# Nanobody mutations at a sigma-70 region 4 interface

The target is an RNA polymerase sigma-70 region 4 domain-containing protein from Caldisericota.

Target sequence: MKLKNSERTVIEEVFFRGKNITQISKDLKVSRSCINYRLKKGMTNLKKLIVEEIGVDNVERLIKSTIKLH

Starting nanobody, numbered sequentially along the chain: DVQLVESGGGLVQPGGSLRLSCAASGFNFEFYTVGWFRQAPGKEREFIGAINLFFDITYYAISERGRFTISRDNSKNTLYLQMNSLRPEDTAVYYCAAGLPPFELSSDESDYAYWGQGTLVTVSS

Predicted complex (target, then binder):
């Protein structure tokens, strides 16, 4: 499974460039609902790819390792 | 456009319970890590717990383990903090915070981009 370019673009605008749905909608000249749909579908597909590649247990271990011991 | 709104605060007696809500709008918070913090009068803001909603992974501050539970309603873009066995020391303004990327969890308030206005919880006889 591979992300569509439209899905990857929206994910990049949100997480790399810090834009909200309204900004992305204006920048790409696409409705807010379409941007939201692309984001939701793209993130669902991304999650599947990550779990397939490294496994759910390794995801949890990785994420918890970002918190230092206290 | 991004908003977090806490609600559910109020006056409660010691030993009581209270459920706080954090309603998100302007973004799909299910793709982020969302945290709960509190600030008692005259004290620094304190981490309570966080949930990475993308992978459904929770983490609680050790001092609050067992009394507080984070949950969510996916259909309403809303996070909850269930607080049980409340004590006067739990009196504080409670905040939710969001904006951490999907692979992160943090107890550090400076890592969270978006904050609500807070809801006051008073635990007193």
């Amino acid at each position: 499974m591979k992300l569509k370019n439209s899905e990857r673009t929206v994910i990049e605008e949100v997480f790399f460039r810090g834009k909200n749905i309204t900004q992305i909608s204006k920048d790409l000249k696409v409705s807010r609902s379409c941007i939201n749909y692309r984001l939701k579908k793209g993130m669902t597909n991304l999650k599947k790819l990550i779990v397939e590649e490294i496994g759910v247990d390794n995801v949890e271990r990785l994420i918890k390792s970002t918190i230092k011991l206290h | 456009d991004v908003q977090l709104v806490e609600s559910g605060g109020g006056l409660v007696q010691p030993g009581g319970s209270l459920r706080l809500s954090c309603a998100a709008s302007g973004f799909n918070f299910e793709f982020y890590t969302v945290g709960w913090f509190r600030q008692a009068p005259g004290k620094e803001r304190e981490f309570i717990g966080a949930i990475n909603l993308f992978f459904d992974i929770t983490y609680y501050a050790i001092s609050e383990r067992g009394r507080f539970t984070i949950s969510r309603d996916n259909s309403k873009n809303t996070l909850y903090l269930q607080m049980n066995s409340l004590r006067p020391e739990d009196t504080a303004v409670y905040y939710c915070a969001a904006g951490l990327p999907p692979f992160e969890l943090s107890s550090d308030e400076s890592d969270y981009a978006y904050w609500g206005q807070g809801t006051l919880v008073t635990v007193s006889s």

All structures and binding outcomes here are computed, not measured.

## The CDR loops against the target helices

Variant I57W+F103I is predicted to reduce affinity, so the starting design remains the current lead. Binder I57 rests against target E60, I63 and K64, and binder F103 against target I50. The variant has no reliable pose, so crowding by tryptophan and loss of the F103 ring are only possible explanations.

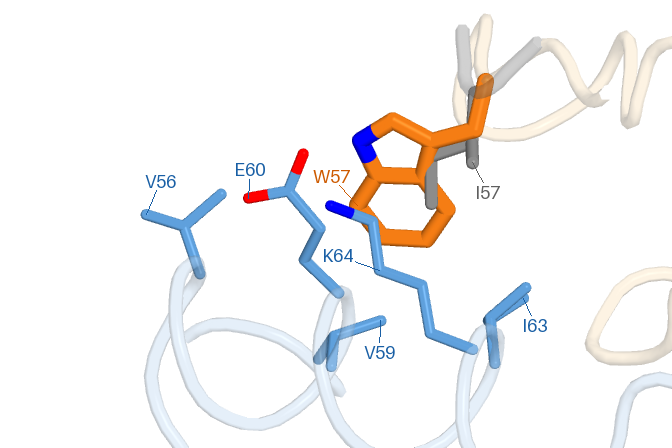
I57W near target E60, I63 and K64, with the old side chain gray, the new one orange and target residues blue. Each close-up shows one of several predicted models, with close polar atoms joined by dashes; the text goes by what most predictions agree on, which may be fewer bonds.

If F55D+F103V goes ahead, the current lead is expected to be by far the better binder. Binder F55 sits among target K47, I50, V59 and I63. The variant cannot be placed confidently, but burying aspartate in this mostly nonpolar patch is probably costly, and valine may fall short of target I50.

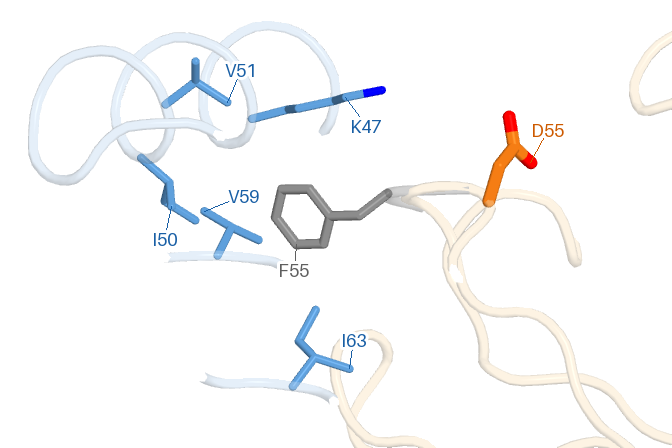
F55D laid onto the earlier pose, beside target K47, I50, V59 and I63.

With V34I+I57L+F103H in place, the binder is predicted to underperform the current lead. Binder V34 has no consistent target contact, while I57 and F103 both pack against helical residues. Histidine would bring polarity toward target I50, but the pose is uncertain and the mutations cannot be separated.

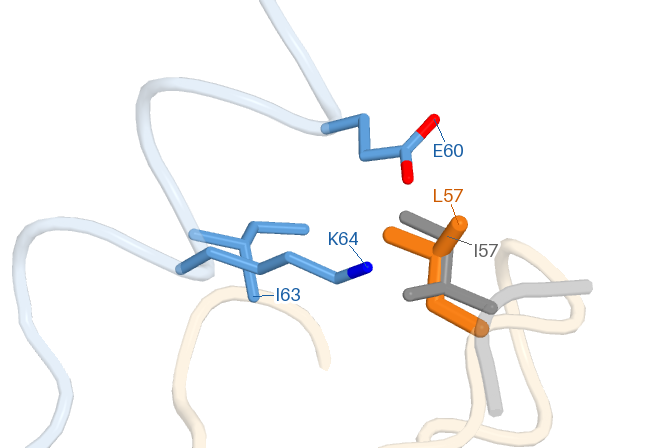
I57L beside target E60, I63 and K64.

Variant E104F+D111P is classed as affinity-enhancing in the prediction and becomes the current lead. Binder E104 only grazes target I63 and T66, whereas F104 packs against T66. Binder P111 meets target H70, where D111 had no steady partner, and binder N52 gains target I63. Trading two carboxylates for nonpolar surfaces plausibly improves packing, though neither mutation is tested alone.

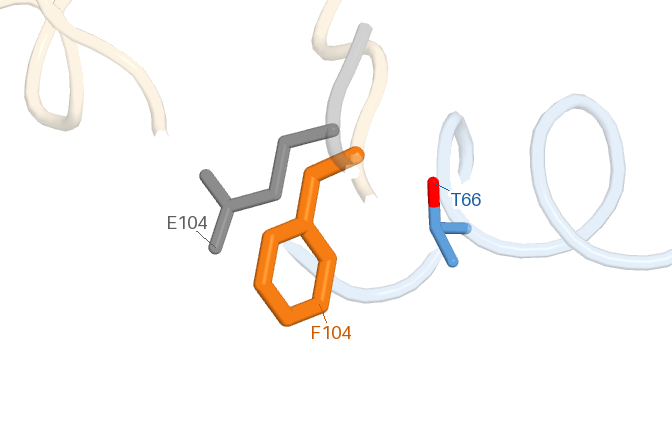
E104F beside target T66.

Against F55L+F103S, the current lead is expected to remain much the stronger binder. Both mutations remove rings that touch target I50, and binder F55 also covers target K47, V59 and I63. No dependable pose emerges. Leucine preserves hydrophobicity but may fill the patch poorly, and serine offers little packing surface.

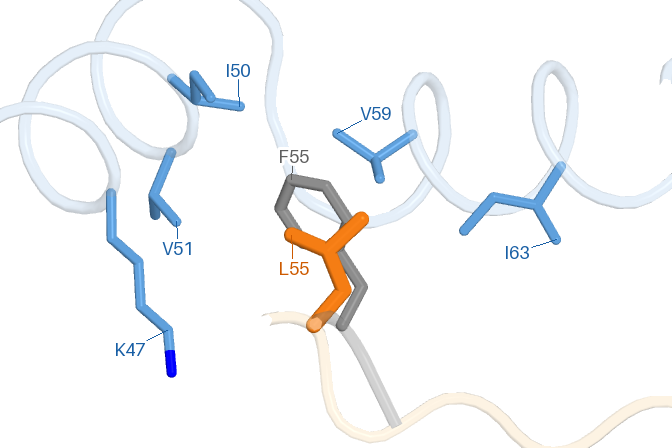
F55L among target K47, I50, V59 and I63.

With F31L+F55D, the modelled binder falls far behind the current lead. Binder F31 lies against target F15, L39, K40 and M43, and binder F55 occupies the patch around target I50. The variant's placement is unresolved. Shrinking one aromatic contact while charging the other may weaken both CDR1 and CDR2.

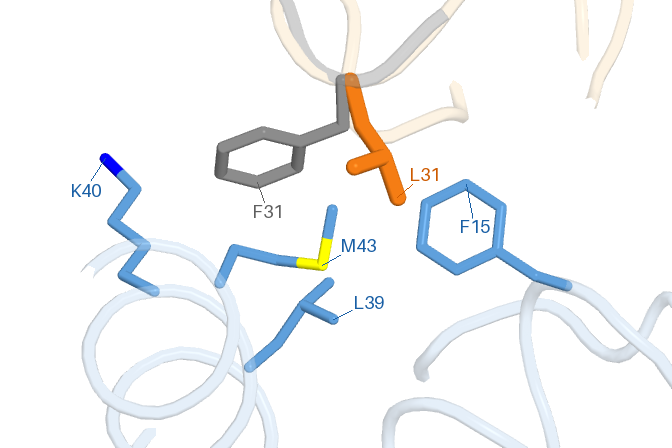
F31L laid onto the earlier pose, beside target F15, L39, K40 and M43.

## CDR3 and its neighbouring loops

Variant Y32T+F104P+L105F is predicted to be strongly affinity-reducing. Binder Y32 touches target F15, and binder F104 touches target T66. Binder L105 packs against target I63, K64 and I67, with a backbone hydrogen bond to T66. Proline might distort this stretch while two existing rings are lost, but there is no trustworthy pose to confirm it.

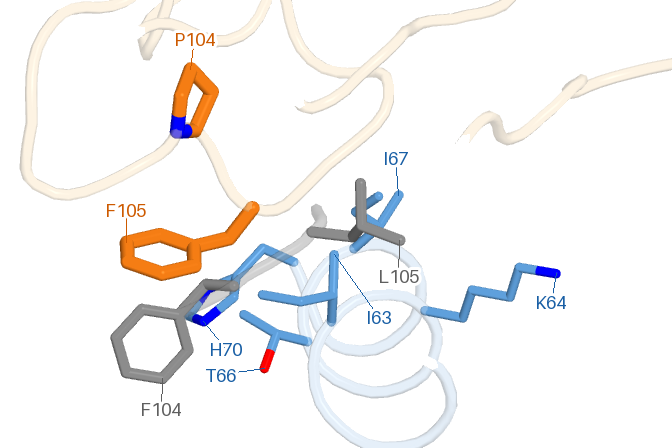
L105F and F104P near target I63, K64, T66 and I67.

If N28T+F104N is adopted, predicted binding drops below that of the current lead. Binder position 28 stays marginal, brushing target L39 instead of K40. Binder N104 only skims target I63 and T66, and contacts from binder N52 to target I63 and from binder L105 to target K64 disappear. Loss of the ring's packing against T66 seems the likelier cause.

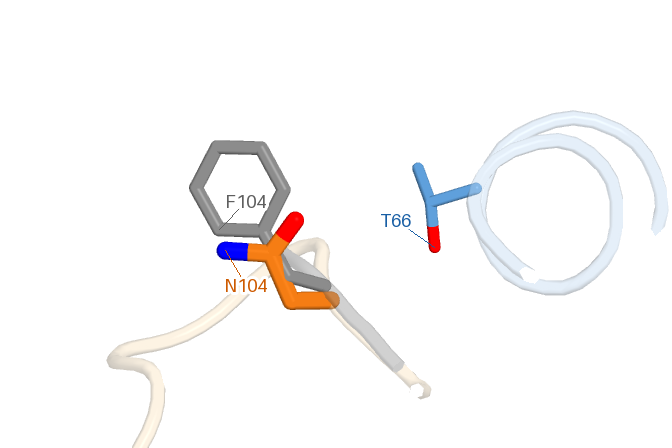
F104N beside target T66.

With P102F+D108M+E109D in place, the binder is predicted to outbind the current lead, and replaces it. Binder P102 touches target F15, while F102 extends to F16 and L46 as well, a nonpolar cluster suited to a ring. Binder position 108 trades a glancing contact with target H70 for packing against T66, and binder D109 just reaches target L69.

The pose also shifts, which further complicates assigning credit. Binder T33 gains target I67, and framework F37 and R45 engage target H70, the latter through a backbone hydrogen bond. Binder F103 leaves target I50, and binder L105 leaves target I63 and K64.

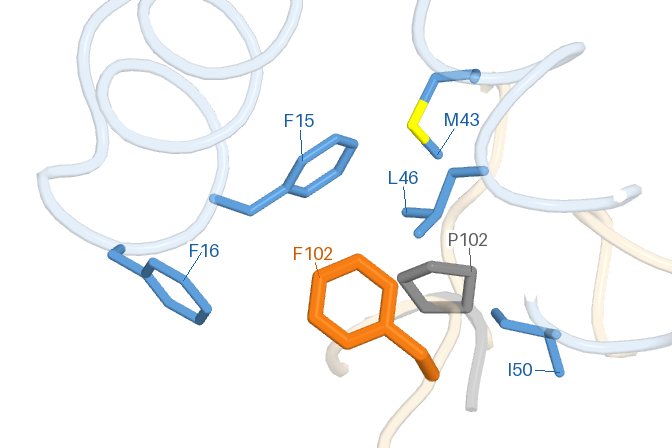
P102F near target F15, F16, M43 and L46.

Against T33L+I57V+F102S, the current lead is expected to bind far better. Binder L33 keeps target I67, but the shorter V57 loses target E60. Binder S102 contacts target T66 instead of F15, F16 and L46, and the hydrogen bond to target H70 is lost. Although binder F103 picks up target L46, that probably does not replace the packing of F102.

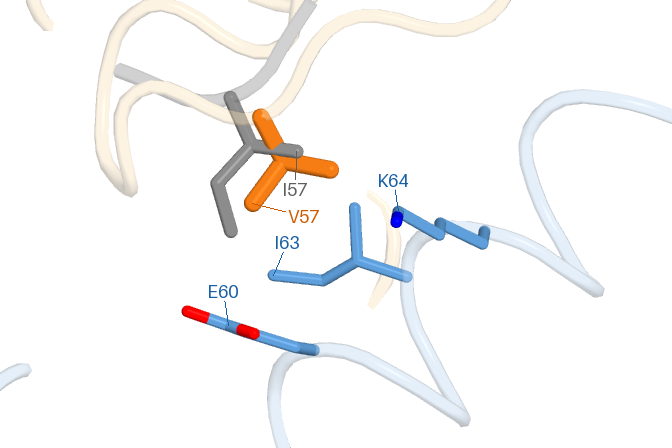
I57V beside target E60, I63 and K64.

Variant N52M+F104S+Y112G has a large computed loss of affinity. In the current lead, binder F104 now lies against target V59, L62 and I63, with binder N52 also on I63. Binder Y112 packs against target I67 and hydrogen-bonds to its backbone. The variant has no convincing pose, but serine and glycine are unlikely to replace those rings.

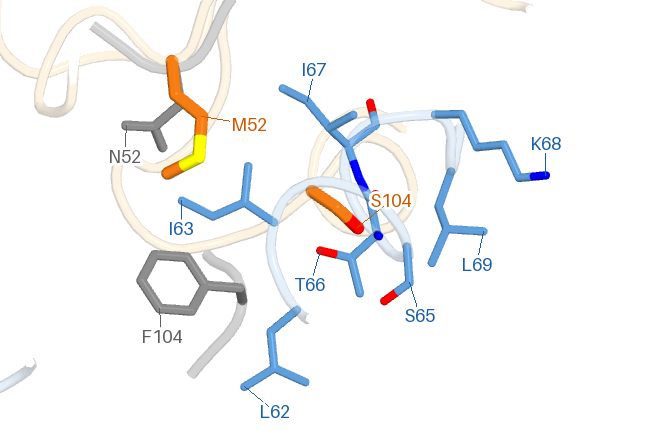
F104S and N52M laid onto the earlier pose, near target L62, I63, T66 and I67.

## CDR1 and the surrounding contacts

With T33S+P101A, the binder is modelled as much weaker than the current lead. Binder T33 contacts target I67 and binder P101 contacts target F15 and M43, but neither smaller replacement holds a steady contact. The salt bridge from binder E30 to target K40 and the hydrogen bond to target H70 also go. Small side chains appear to matter for a close fit here.

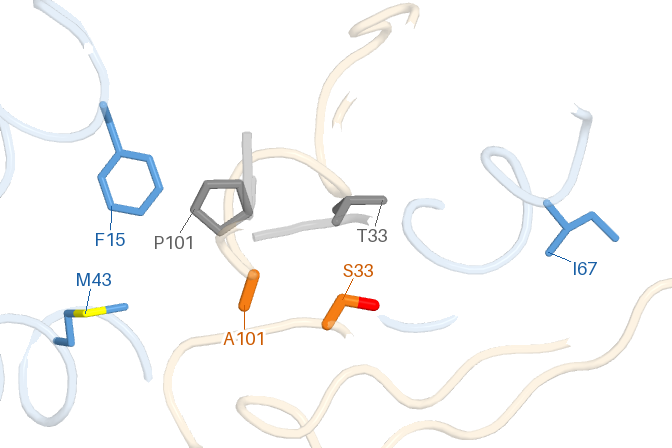
P101A and T33S with target F15, M43 and I67.

If E30W+T33Y goes ahead, the current lead is predicted to stay far in front. Tryptophan cannot reproduce the salt bridge from binder E30 to target K40, and tyrosine may be too large where binder T33 meets target I67. With the variant's pose undetermined, both remain inferences.

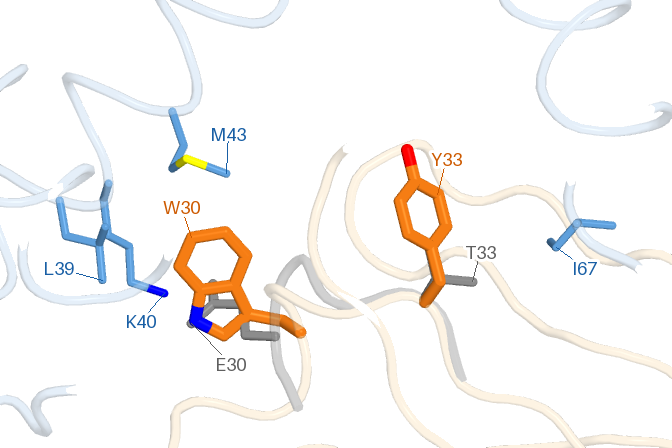
E30W and T33Y laid onto the earlier pose, with target L39, K40, M43 and I67.

With G26N+I57L+F103N, the binder is expected to outbind the current lead, and all three mutations carry forward. Binder position 26 loses a faint contact with target N20. Binder L57 keeps target E60 but gives up I63 and K64, and binder N103 drops the contacts F103 had with target T66 and I67.

The gains lie elsewhere: binder F54, Y59 and S110 pick up target I50, I63 and L69, respectively. Neighbouring residues may settle more closely, but the mutated residues' own contacts do not explain the improvement.

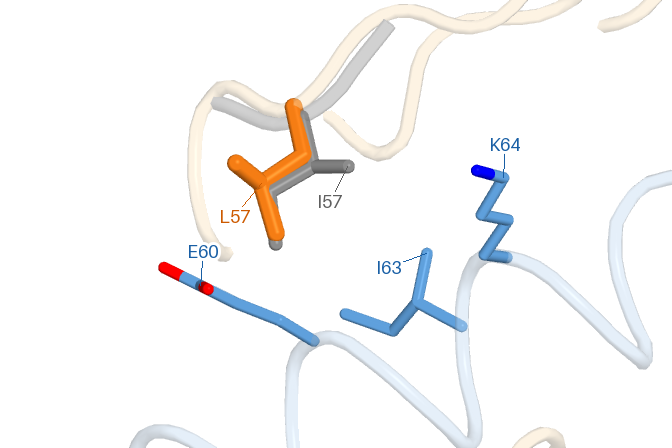
I57L with target E60, I63 and K64.

## CDR2 and CDR3 across the hydrophobic face

Variant F102P+F104N is predicted to lower affinity sharply. It removes the binder rings that cover target F15, F16 and L46 in one patch and V59, L62 and I63 in another. No reliable placement is found. Proline and asparagine probably leave too much of this nonpolar surface uncovered.

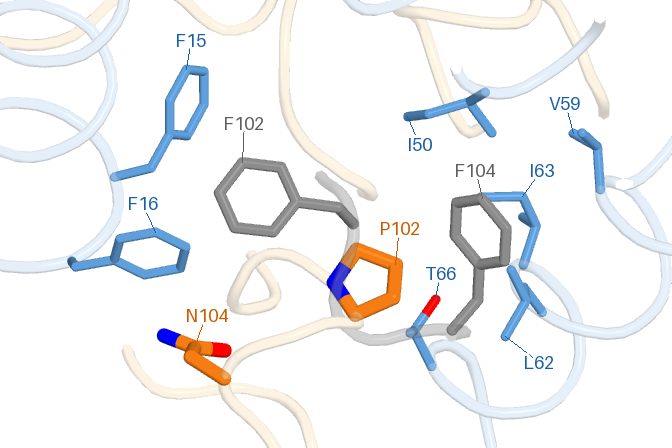
F102P and F104N near target F15, F16, V59, L62 and I63.

If A50V+Y59N is introduced, the current lead remains much the better predicted binder. Binder V50 contacts target I67 as alanine does, but binder N59 keeps only I67, losing tyrosine's reach to target I63 and K64. The pose shifts: binder L57 gains target I63, while binder T33 and R45 lose target I67 and H70, respectively. The missing ring, valine's added bulk, or both could be responsible.

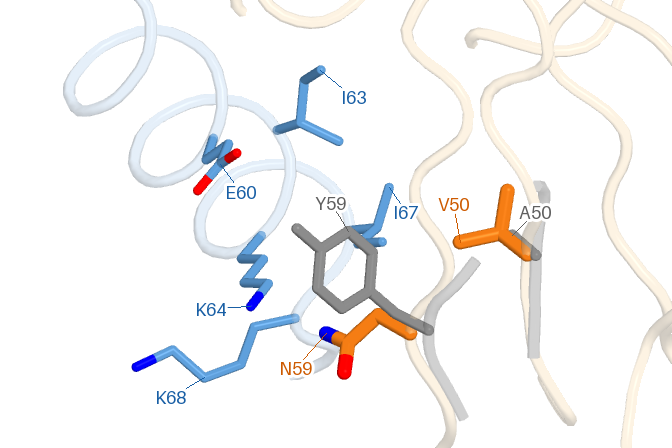
Y59N and A50V near target I63, K64 and I67.

With P101L+P111V in place, the binder trails the current lead by a wide computed margin. Binder P101 fits against target F15 and M43, and binder P111 now against target T66. Both replacements are nonpolar, so proline's shape or backbone restraint may be what matters, though the pose is too uncertain to tell.

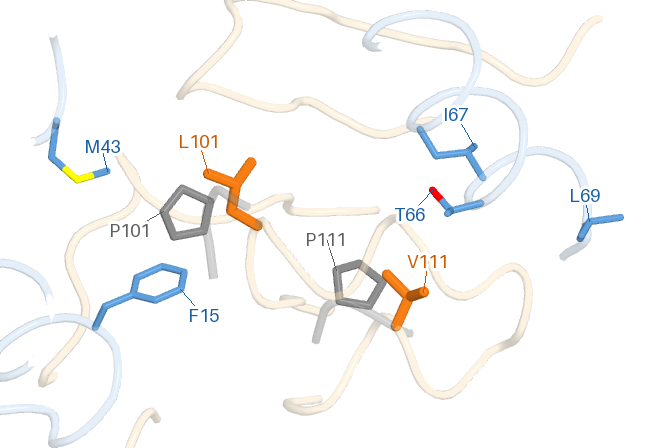
P101L and P111V with target F15, M43 and T66.

Variant N26L+F55Y is classed as strongly affinity-reducing in the prediction. Binder position 26 has no steady contact either way. Binder Y55 retains target K47, V59 and I63 but loses I50. The pose moves, bringing binder D1 and F27 onto target N20 and I21 while breaking the salt bridge to target K40. The added hydroxyl probably suits this nonpolar patch poorly.

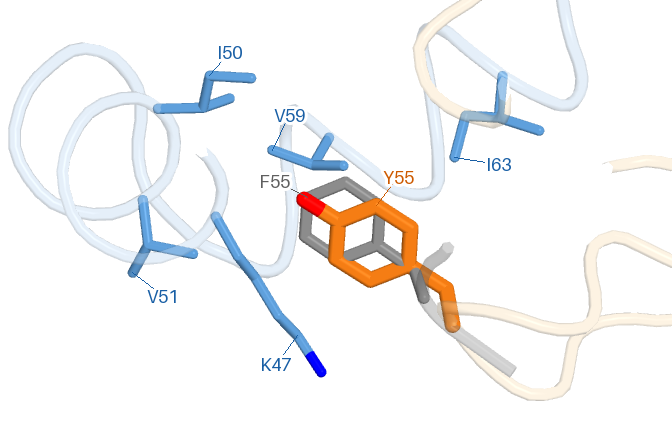
F55Y among target K47, I50, V59 and I63.

If N26G+L57I+F104N goes ahead, the current lead is expected to be far stronger. Binder G26 makes no steady contact, and the restored I57 regains target I63 and K64. Binder N104 leaves target V59, L62 and I63 to hydrogen-bond with T66 and touch I67, while binder F54 and S110 lose target I50 and L69. The hydrogen bond seems a poor exchange for aromatic packing, although the reversions may contribute.

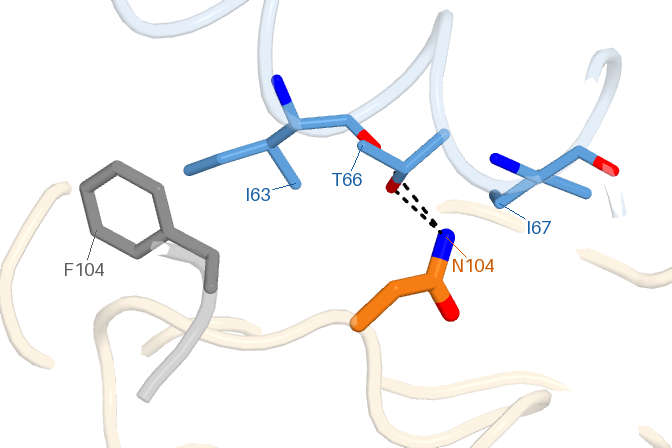
F104N near target I63, T66 and I67, with the old binder laid onto the new pose.

## The whole interface

The best design carries G26N+I57L+P102F+F103N+E104F+D108M+E109D+D111P. It is predicted to bind far better than the starting design, with moderate confidence in the modelled interface.

Final sequence: DVQLVESGGGLVQPGGSLRLSCAASNFNFEFYTVGWFRQAPGKEREFIGAINLFFDLTYYAISERGRFTISRDNSKNTLYLQMNSLRPEDTAVYYCAAGLPFNFLSSMDSPYAYWGQGTLVTVSS

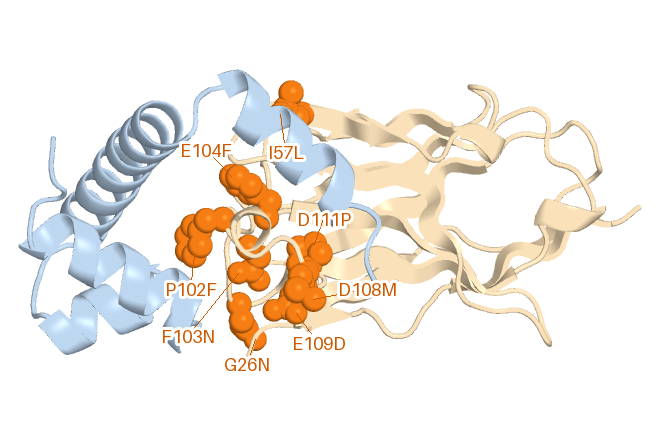
The final complex, with the target pale blue, the binder pale orange and side chains that differ from the start as orange spheres.

The predictions favor a binder that covers the target's hydrophobic helical face with aromatic side chains. In CDR3, that means F102 against target F15, F16 and L46, and binder F104 against target V59, L62 and I63. Binder F31 covers target F15, L39 and M43, binder F54 and F55 meet target K47 and I50, and binder Y59 spans target I63, K64 and I67.

Around these rings, the predictions favor compact binder residues (T33, A50, P101 and P111) and an acidic E30 opposite target K40. Binder S110, Y112 and framework F37, R45 and W115 hold the target's end, from I67 to H70. Binder position 103 needs no ring in the final pose.

They argue against charge or a hydroxyl at binder position 55, small or polar residues at 102 and 104, resizing T33, and replacing the prolines at 101 and 111. Every variant combines mutations, so these preferences are inferences about each position.